User: The target is the small ribosomal subunit protein bS6 from a Nitrospinota bacterium, and the site is a face of beta strands with its neighboring loops. The binder is a nanobody, numbered sequentially rather than by an antibody scheme.

Target: MPKYECVYIVEPEKTEDQVVQITNDLKAFVEKEGGTVEHIEQWGKKKNAYTIGKSRYGYYTLMHYTVTGPTVAKIERNLNLNESVLKFITVNHNPQTLLRPSSEVPSTYGNKEGGGGRY

Starting binder: QVQLVESGGGLVQAGGSLRLSCAASGFTDGLLILHWYRQAPGKEREWVAAIEDDGGSTHYADSVKGRFTISRDNAKNTVYLQMNSLKPEDTAVYYCNVLNFGLGGPASSYWGQGTQVTVSA

Modelled complex:
Amino acid sequence: MPKYECVYIVEPEKTEDQVVQITNDLKAFVEKEGGTVEHIEQWGKKKNAYTIGKSRYGYYTLMHYTVTGPTVAKIERNLNLNESVLKFITVNHNPQTLLRPSSEVPSTYGNKEGGGGRY
Amino acid sequence: QVQLVESGGGLVQAGGSLRLSCAASGFTDGLLILHWYRQAPGKEREWVAAIEDDGGSTHYADSVKGRFTISRDNAKNTVYLQMNSLKPEDTAVYYCNVLNFGLGGPASSYWGQGTQVTVSA
């Protein structure tokens, strides 16, 4: 079962307890879908290099999980529907394009501004 | 085009040190998170370390914490992995990965070709 990394950014107006709850809810969703959450890091409130939405700040969380490929789409839909999540990106740990960096790599991306684009 | 080139791998005795480099080019925008991953023969690729684009906040997998240090030279657009107290289980191909959270557009991810690290007993 493939391993993935998701980094997601939560709006800065949330409390740390709310950020943890968002993470726990996402973990529960992954497990409900038959996946395993293998690692979580709460990176805390960080200044973005550029403005996301109305803020140069956000709470960064890194999550590693093992799911089937179709389940990634469900996880990303969950993140897209969460109004507190500003942005996220999902990366397959074992990409097929070791010699070829590009948006053609089969990985999943989320962008709250771009709708449900996949690459 | 975005390119990532790893270097600095080699053969080293257990207890030794190596420094890996990842030269990044072709990036035009975005918030970047830079990673090192590794893949041992017959195993799945695993995350090793990350450095954020916020002034150098760093994060490590438990298996390397205290032994490895990730760093970044923004002027050279290069990420380093200083590996100390190397063990045979650190033997792997080490990959550089960049996450780019693109300004207003889709996020993207890029991988280098890898550099071999071999730690002999």
């Amino acid at each position: 079962m493939p391993k993935y990394e998701c980094v997601y950014i939560v709006e800065p107006e949330k409390t740390e307890d709310q950020v943890v709850q968002i993470t726990n809810d996402l973990k529960a969703f992954v497990e409900k879908e038959g996946g395993t959450v293998e690692h979580i890091e709460q990176w805390g409130k960080k200044k973005n290099a550029y403005t996301i939405g109305k803020s140069r700040y956000g709470y960064y969380t890194l999550m590693h999980y093992t799911v089937t490929g179709p389940t990634v789409a469900k996880i990303e839909r969950n993140l897209n529907l969460n109004e507190s999540v500003l942005k996220f990106i999902t990366v397959n740990h074992n990409p097929q394009t070791l010699l070829r960096p590009s948006s053609e790599v089969p990985s999943t991306y989320g962008n709250k501004e771009g709708g449900g684009g996949r690459y | 085009q975005v390119q990532l080139v790893e270097s600095g791998g080699g053969l080293v005795q257990a207890g030794g040190s190596l420094r890996l480099s990842c030269a990044a080019s072709g990036f035009t925008d975005g918030l970047l998170i830079l990673h090192w991953y590794r893949q041992a023969p017959g195993k799945e690729r695993e995350w090793v370390a990350a450095i954020e684009d916020d002034g150098g906040s760093t994060h490590y997998a438990d298996s390397v914490k205290g032994r490895f240090t990730i760093s970044r030279d923004n002027a050279k657009n290069t990420v380093y992995l200083q590996m100390n107290s190397l063990k045979p289980e650190d033997t792997a191909v080490y990959y550089c990965n960049v996450l780019n959270f693109g300004l207003g557009g889709p996020a993207s991810s890029y991988w280098g070709q890898g550099t071999q690290v071999t730690v002999s007993a």

What are the answers based on?

Expert: All structures and binding changes here are computed, with no measurement to confirm them. Each round is compared with the baseline, the best design so far.

User: The starting binder has no reliable pose, so its contacts are unknown. What happens to affinity with D54E in CDR2?

Expert: Predicted affinity holds steady, and the baseline stays. Lengthening the acidic side chain leaves the pose unresolved.

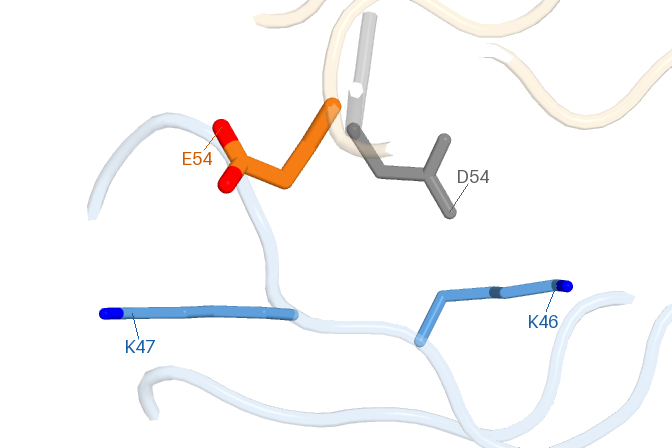
Binder edit D54E near target K46 and K47, with old side chains gray, new ones orange and target residues blue. These views use one predicted model apiece and draw its polar contacts as dashes; the description keeps to bonds found in a majority of the models.

User: Should we expect improvement from S57R in CDR2 with L103F, P106L and S109Y in CDR3?

Expert: No, expect a decline. Neither design has a dependable pose, so contacts cannot explain it.

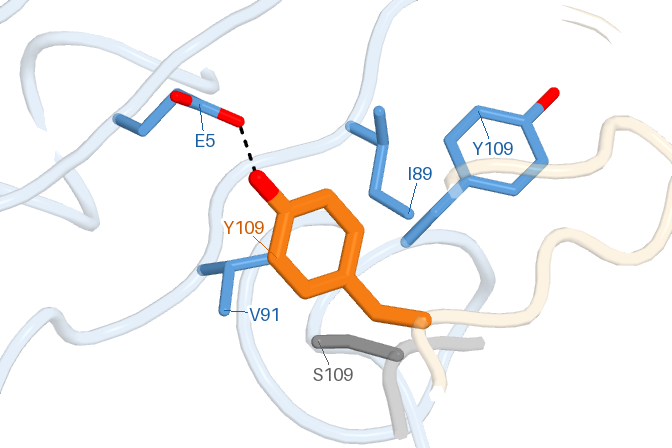
Binder edit S109Y with target E5, I89, V91 and Y109.

User: Does E52M in CDR2, another residue with unknown contacts, make it bind better?

Expert: Yes, predicted binding goes up sharply, making this the baseline. A pose emerges with M52 against target W43, K46 and Y60. Two aromatic rings and a lysine's hydrocarbon stem probably suit flexible, nonpolar methionine better than a carboxylate, which is costly to bury.

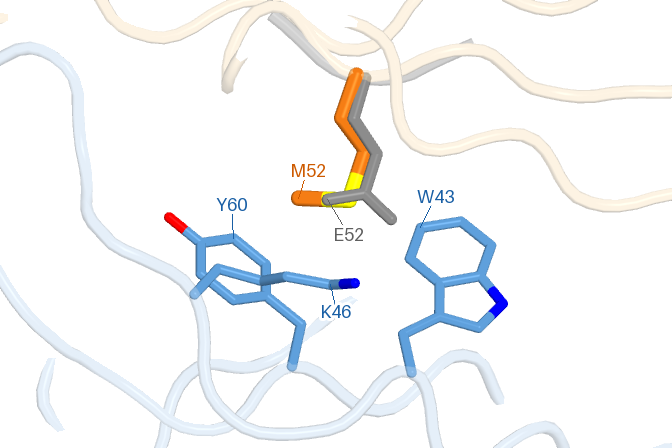
Binder edit E52M with target W43, K46 and Y60.

User: Binder D54 now grazes target K46 and K47. After D54E, is binding more or less avid?

Expert: Apparently neither, in the prediction, so D54 stays. E54 reaches target N48 and A49, while binder H35 and Y37 lose contacts with target E5 and H93, perhaps an even trade.

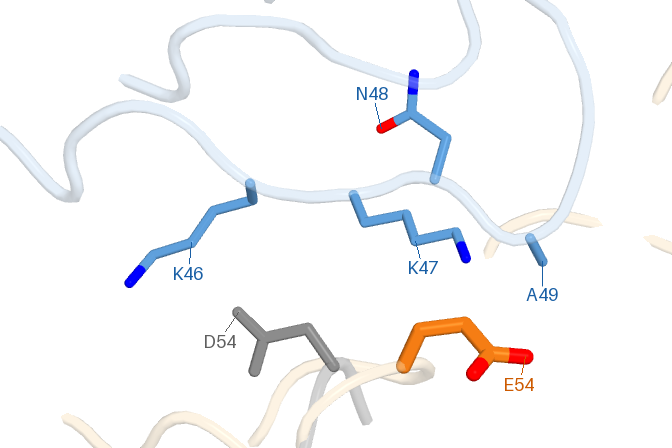
Binder edit D54E with target K46, K47, N48 and A49.

User: In CDR1, G30 brushes target Y50, and I33 rests on target W43 and Y60. In CDR3, A107 meets target I89 and Y109, and Y110 meets target S103. Would G30K, I33F, A107R and Y110D together keep, gain or lose binding?

Expert: They are likely to lose a great deal, and the pose becomes uncertain. Crowding or charge at packed positions could be responsible, but no single edit can be blamed.

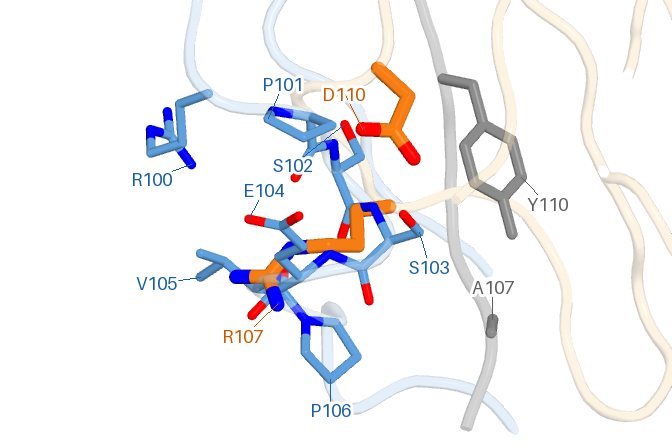
Binder edits A107R and Y110D overlaid on the baseline's pose, with target R100 through P106.

User: CDR3's F101 lies against target V7, I9, K87, F88 and I89, and its backbone hydrogen-bonds to K87. F101Q: keep or toss?

Expert: Toss; predicted binding worsens. Q101 retains only packing on K87, and binder L31, H35 and G102 lose contacts too. A polar amide is probably a poor cover for this largely hydrophobic patch.

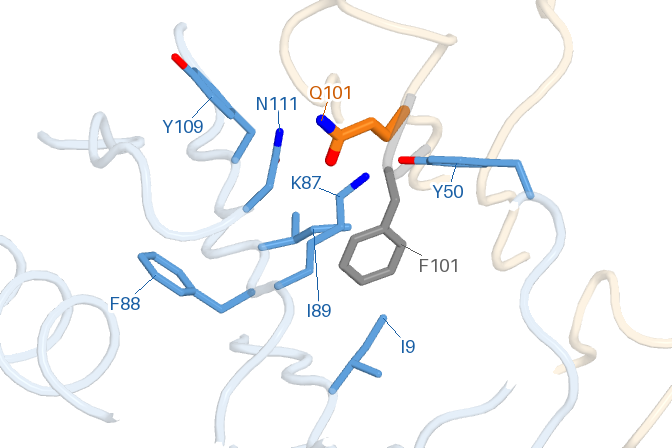
Binder edit F101Q with target I9, Y50, K87, F88 and I89.

User: Near F101, binder L99 packs against target V7, I89 and V91, while S109 skims target I89, V91 and S102. What happens to affinity with L99Q, F101G and S109A?

Expert: Predicted affinity falls steeply, and no reliable pose remains. Removing two hydrophobic side chains from one patch is a plausible cause, though the edits are not separated.

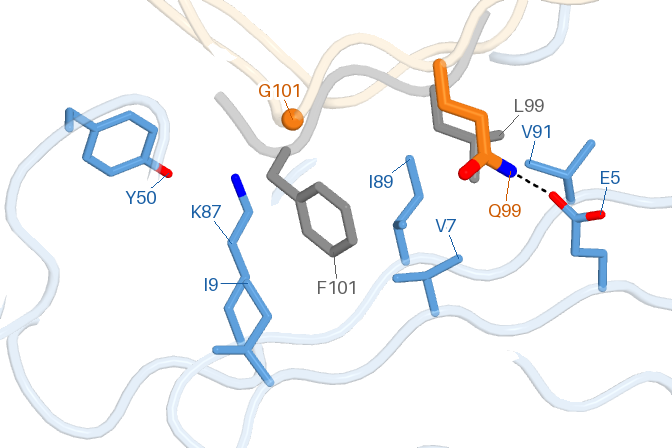
Binder edits F101G and L99Q with target V7, I9, K87, I89 and V91.

User: CDR1's L31 touches target N48, Y50 and Y60. Binder G102's backbone bonds to target Y50 and K87, and A107 sits on target I89 and Y109. Should L31I, G102P and A107P improve things?

Expert: Yes, improvement is expected, and all three enter the baseline. I31 keeps the same partners, P102 keeps the Y50 bond, and P107 keeps I89. Binder F101's backbone bond moves from K87 to Y50. Prolines may help organize CDR3, but the credit belongs to the group.

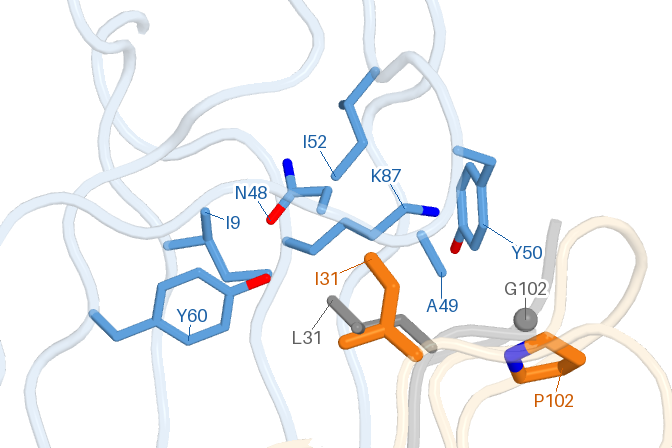
Binder edits L31I and G102P with target N48, Y50, Y60 and K87.

User: Binder D29 has no steady partner, I33 touches target W43 and Y60, and P102 bonds to target Y50. Do D29Y, I33V and P102L help?

Expert: No, the variant is predicted to bind worse, with a shifted pose. Y29 finds no partner, V33 and I31 both lose target Y60, and L102 merely grazes target K87. Thinner packing and a looser loop may each contribute.

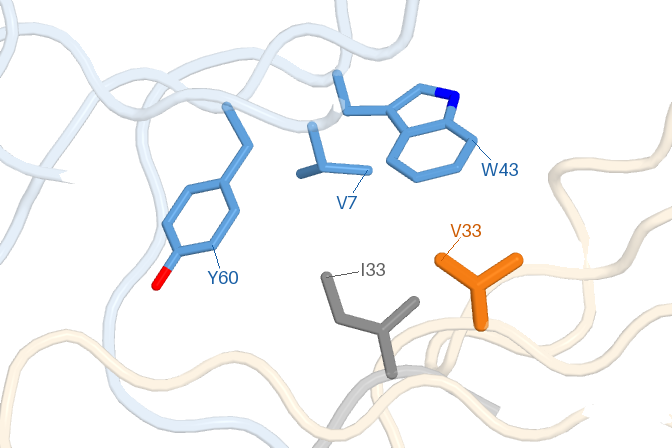
Binder edit I33V with target V7, W43 and Y60.

User: Binder D54 still lightly touches target K46 and K47. Is binding more or less avid with D54E on this baseline?

Expert: Computed binding looks unchanged, so the baseline stands. E54 only brushes target K47 and A49, suggesting a peripheral position that accepts either acid.

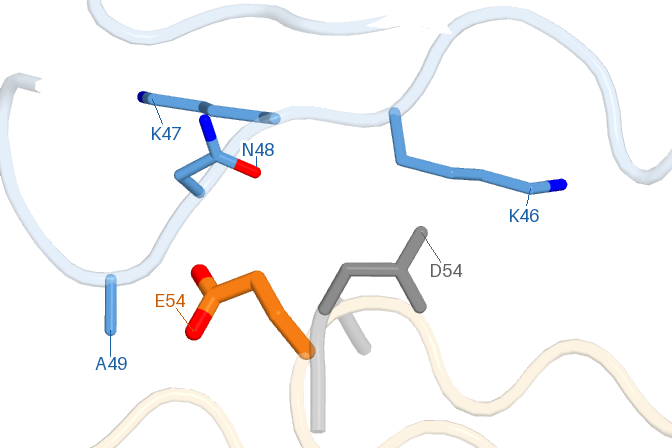
Binder edit D54E with target K46, K47, N48 and A49.

User: Binder M52 nestles against target W43, K46 and Y60. Would M52W keep, gain or lose binding?

Expert: It is likely to lose binding. W52 has the same partners, but binder I31 loses target Y60 and binder R45 loses target P95. The bulky, rigid ring may disturb the surrounding fit.

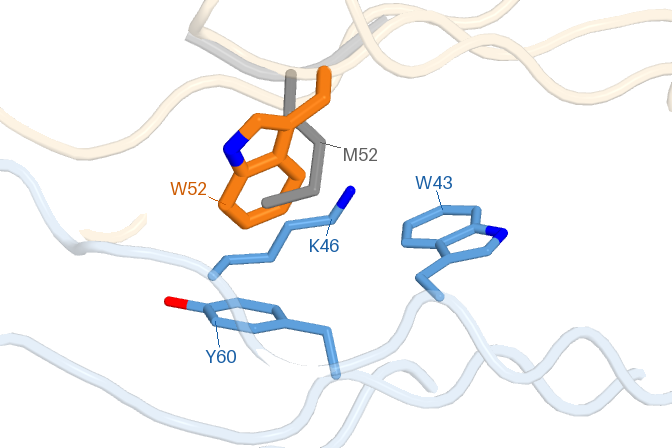
Binder edit M52W with target W43, K46 and Y60.

User: Binder D54 skims the target lysines, F101 covers the patch around target I9 and I89, and N100 and G104 lack steady partners. D54E, N100R, F101M and G104S: keep or toss?

Expert: Keep; predicted binding improves, giving a new baseline. E54 packs against target K47 and A49, R100 grazes target I89, and S104 stays free. M101 gives up target V7 but holds I9, K87, F88, I89 and the backbone bond to Y50. Since D54E alone was neutral, the gain probably involves the CDR3 edits.

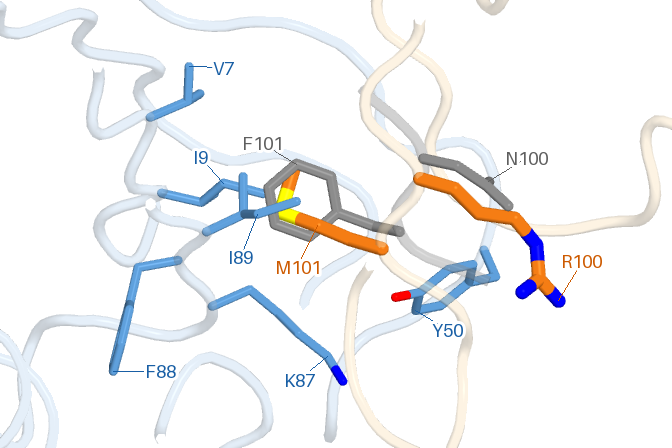
Binder edits F101M and N100R with target V7, I9, Y50, K87, F88 and I89.

User: Binder G30 brushes target A49 and Y50, CDR2's A50 touches target W43, and L103 leans on target Y50. What happens to affinity with G30R, A50W and L103A?

Expert: Predicted affinity falls substantially. R30 meets target A49, W50 adds target L62, and A103 keeps Y50. However, the pose shifts, pulling binder I31 off target N48 and Y50, and I33 off Y60. The added bulk may displace CDR1.

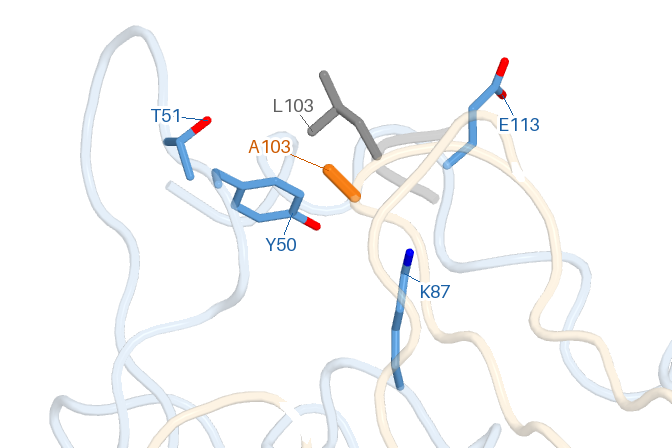
Binder edit L103A with target Y50, T51, K87 and E113.

User: Should L103Y alone, at that same contact with target Y50, improve the binder?

Expert: No, expect no meaningful change; L103 stays. Y103 also packs against Y50, and binder W111 gains target P95. Either large side chain seems adequate here.

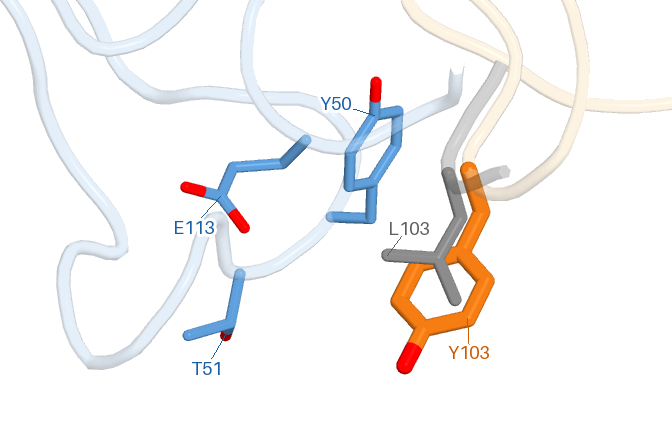
Binder edit L103Y with target Y50, T51 and E113.

User: Binder I31 contacts target N48, Y50 and Y60, M52 sits by target W43, K46 and Y60, and M101 covers the I9 patch. Do I31L, M52L and M101F strengthen binding?

Expert: No, predicted binding is worse. All three keep their partners, while binder L99 loses target V91 and W111 gains target P95 and V105. These contacts give no clear explanation, though side-chain shape may matter.

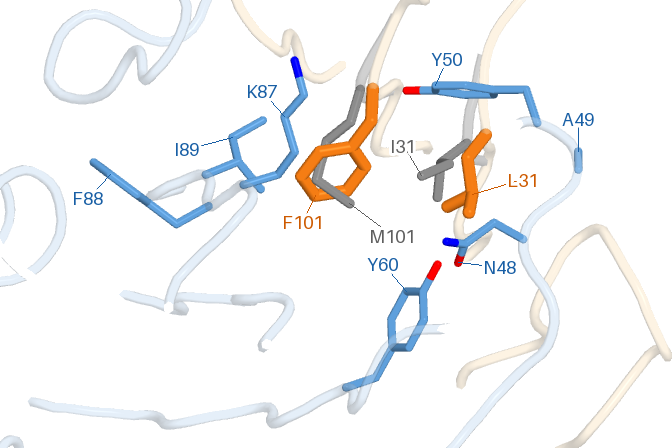
Binder edits M101F and I31L with target N48, Y50, Y60, K87, F88 and I89.

User: Binder I31 has those same partners, E54 meets target K47 and A49, R100 grazes target I89, and G105 has no steady contact. More or less avid after I31T, E54D, R100M and G105T?

Expert: Much less avid, the prediction suggests. T31 only skims target A49, Y50 and Y60, while D54, M100 and T105 lightly touch target K47, I89 and Y109, respectively. A smaller, polar residue at 31 may undermine packing on the tyrosines, though that edit is not isolated.

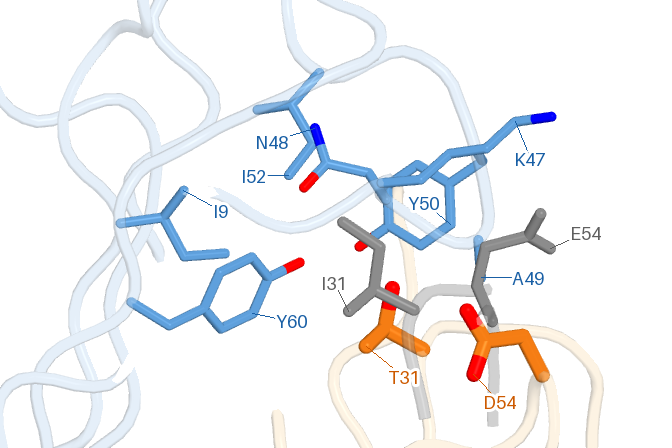
Binder edits I31T and E54D with target K47, N48, A49, Y50 and Y60.

User: Binder P107 rests on target I89. Would P107G keep, gain or lose binding?

Expert: It is likely to gain, and becomes the baseline. G107 forms backbone hydrogen bonds with target S107. Binder L4 and Y37 gain bonds to target S102 and H64, although I31 loses N48 and I33 loses Y60. Glycine supplies flexibility and the backbone NH that proline lacks, probably helping CDR3 pair with the target's tail.

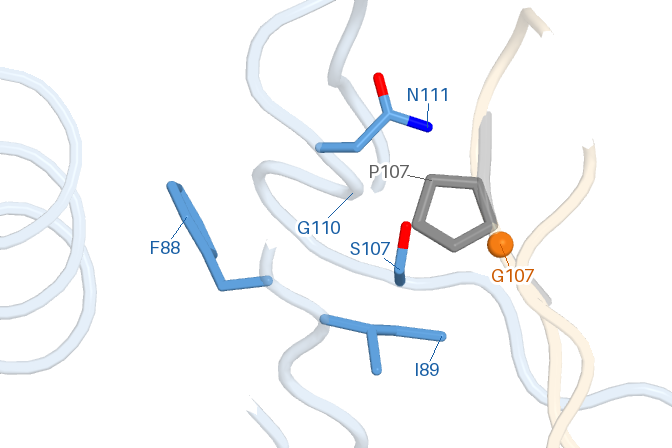
Binder edit P107G with target F88, I89, S107, G110 and N111.

User: Which design is best overall, and what does this target want?

Expert: That latest baseline, which is predicted to bind far better than the start. It carries L31I, E52M, D54E, N100R, F101M, G102P, G104S and A107G.

Final binder: QVQLVESGGGLVQAGGSLRLSCAASGFTDGILILHWYRQAPGKEREWVAAIMDEGGSTHYADSVKGRFTISRDNAKNTVYLQMNSLKPEDTAVYYCNVLRMPLSGPGSSYWGQGTQVTVSA

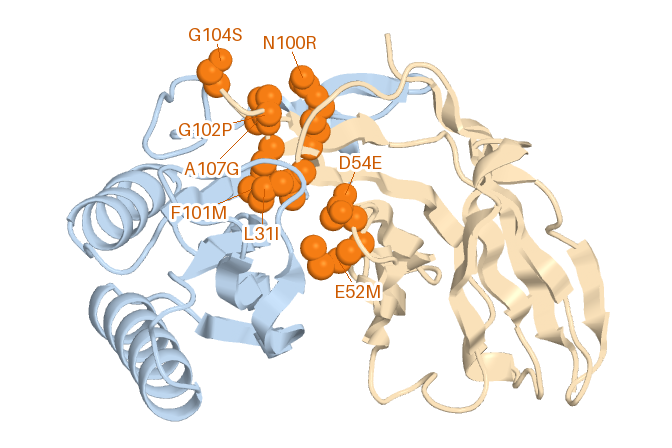
The whole final complex, with the target pale blue, the binder pale orange and changed side chains as orange spheres.

Expert: The predictions favor nonpolar coverage of two patches. Around target W43, Y50 and Y60, they favor methionine at binder 52, the clearest single gain, supported by isoleucines at 31 and 33. Across target V7, I9, I89 and V91, they favor leucine at binder 99 and a sizable hydrophobe at 101, with methionine in the best design.

Backbone hydrogen bonds complete the modelled interface. Binder P102 bonds to target Y50 and K87, while G107, S109 and W111 pair with the target's tail. Binder 54 accepts either acid, and 103 accepts leucine or tyrosine.

The predictions disfavor glutamate or tryptophan at binder 52, glutamine at 101, and proline rather than glycine at 107. Polar residues at 31 or 99 and extra bulk at 30, 33 or 50 also look risky, though that evidence comes only from combined edits.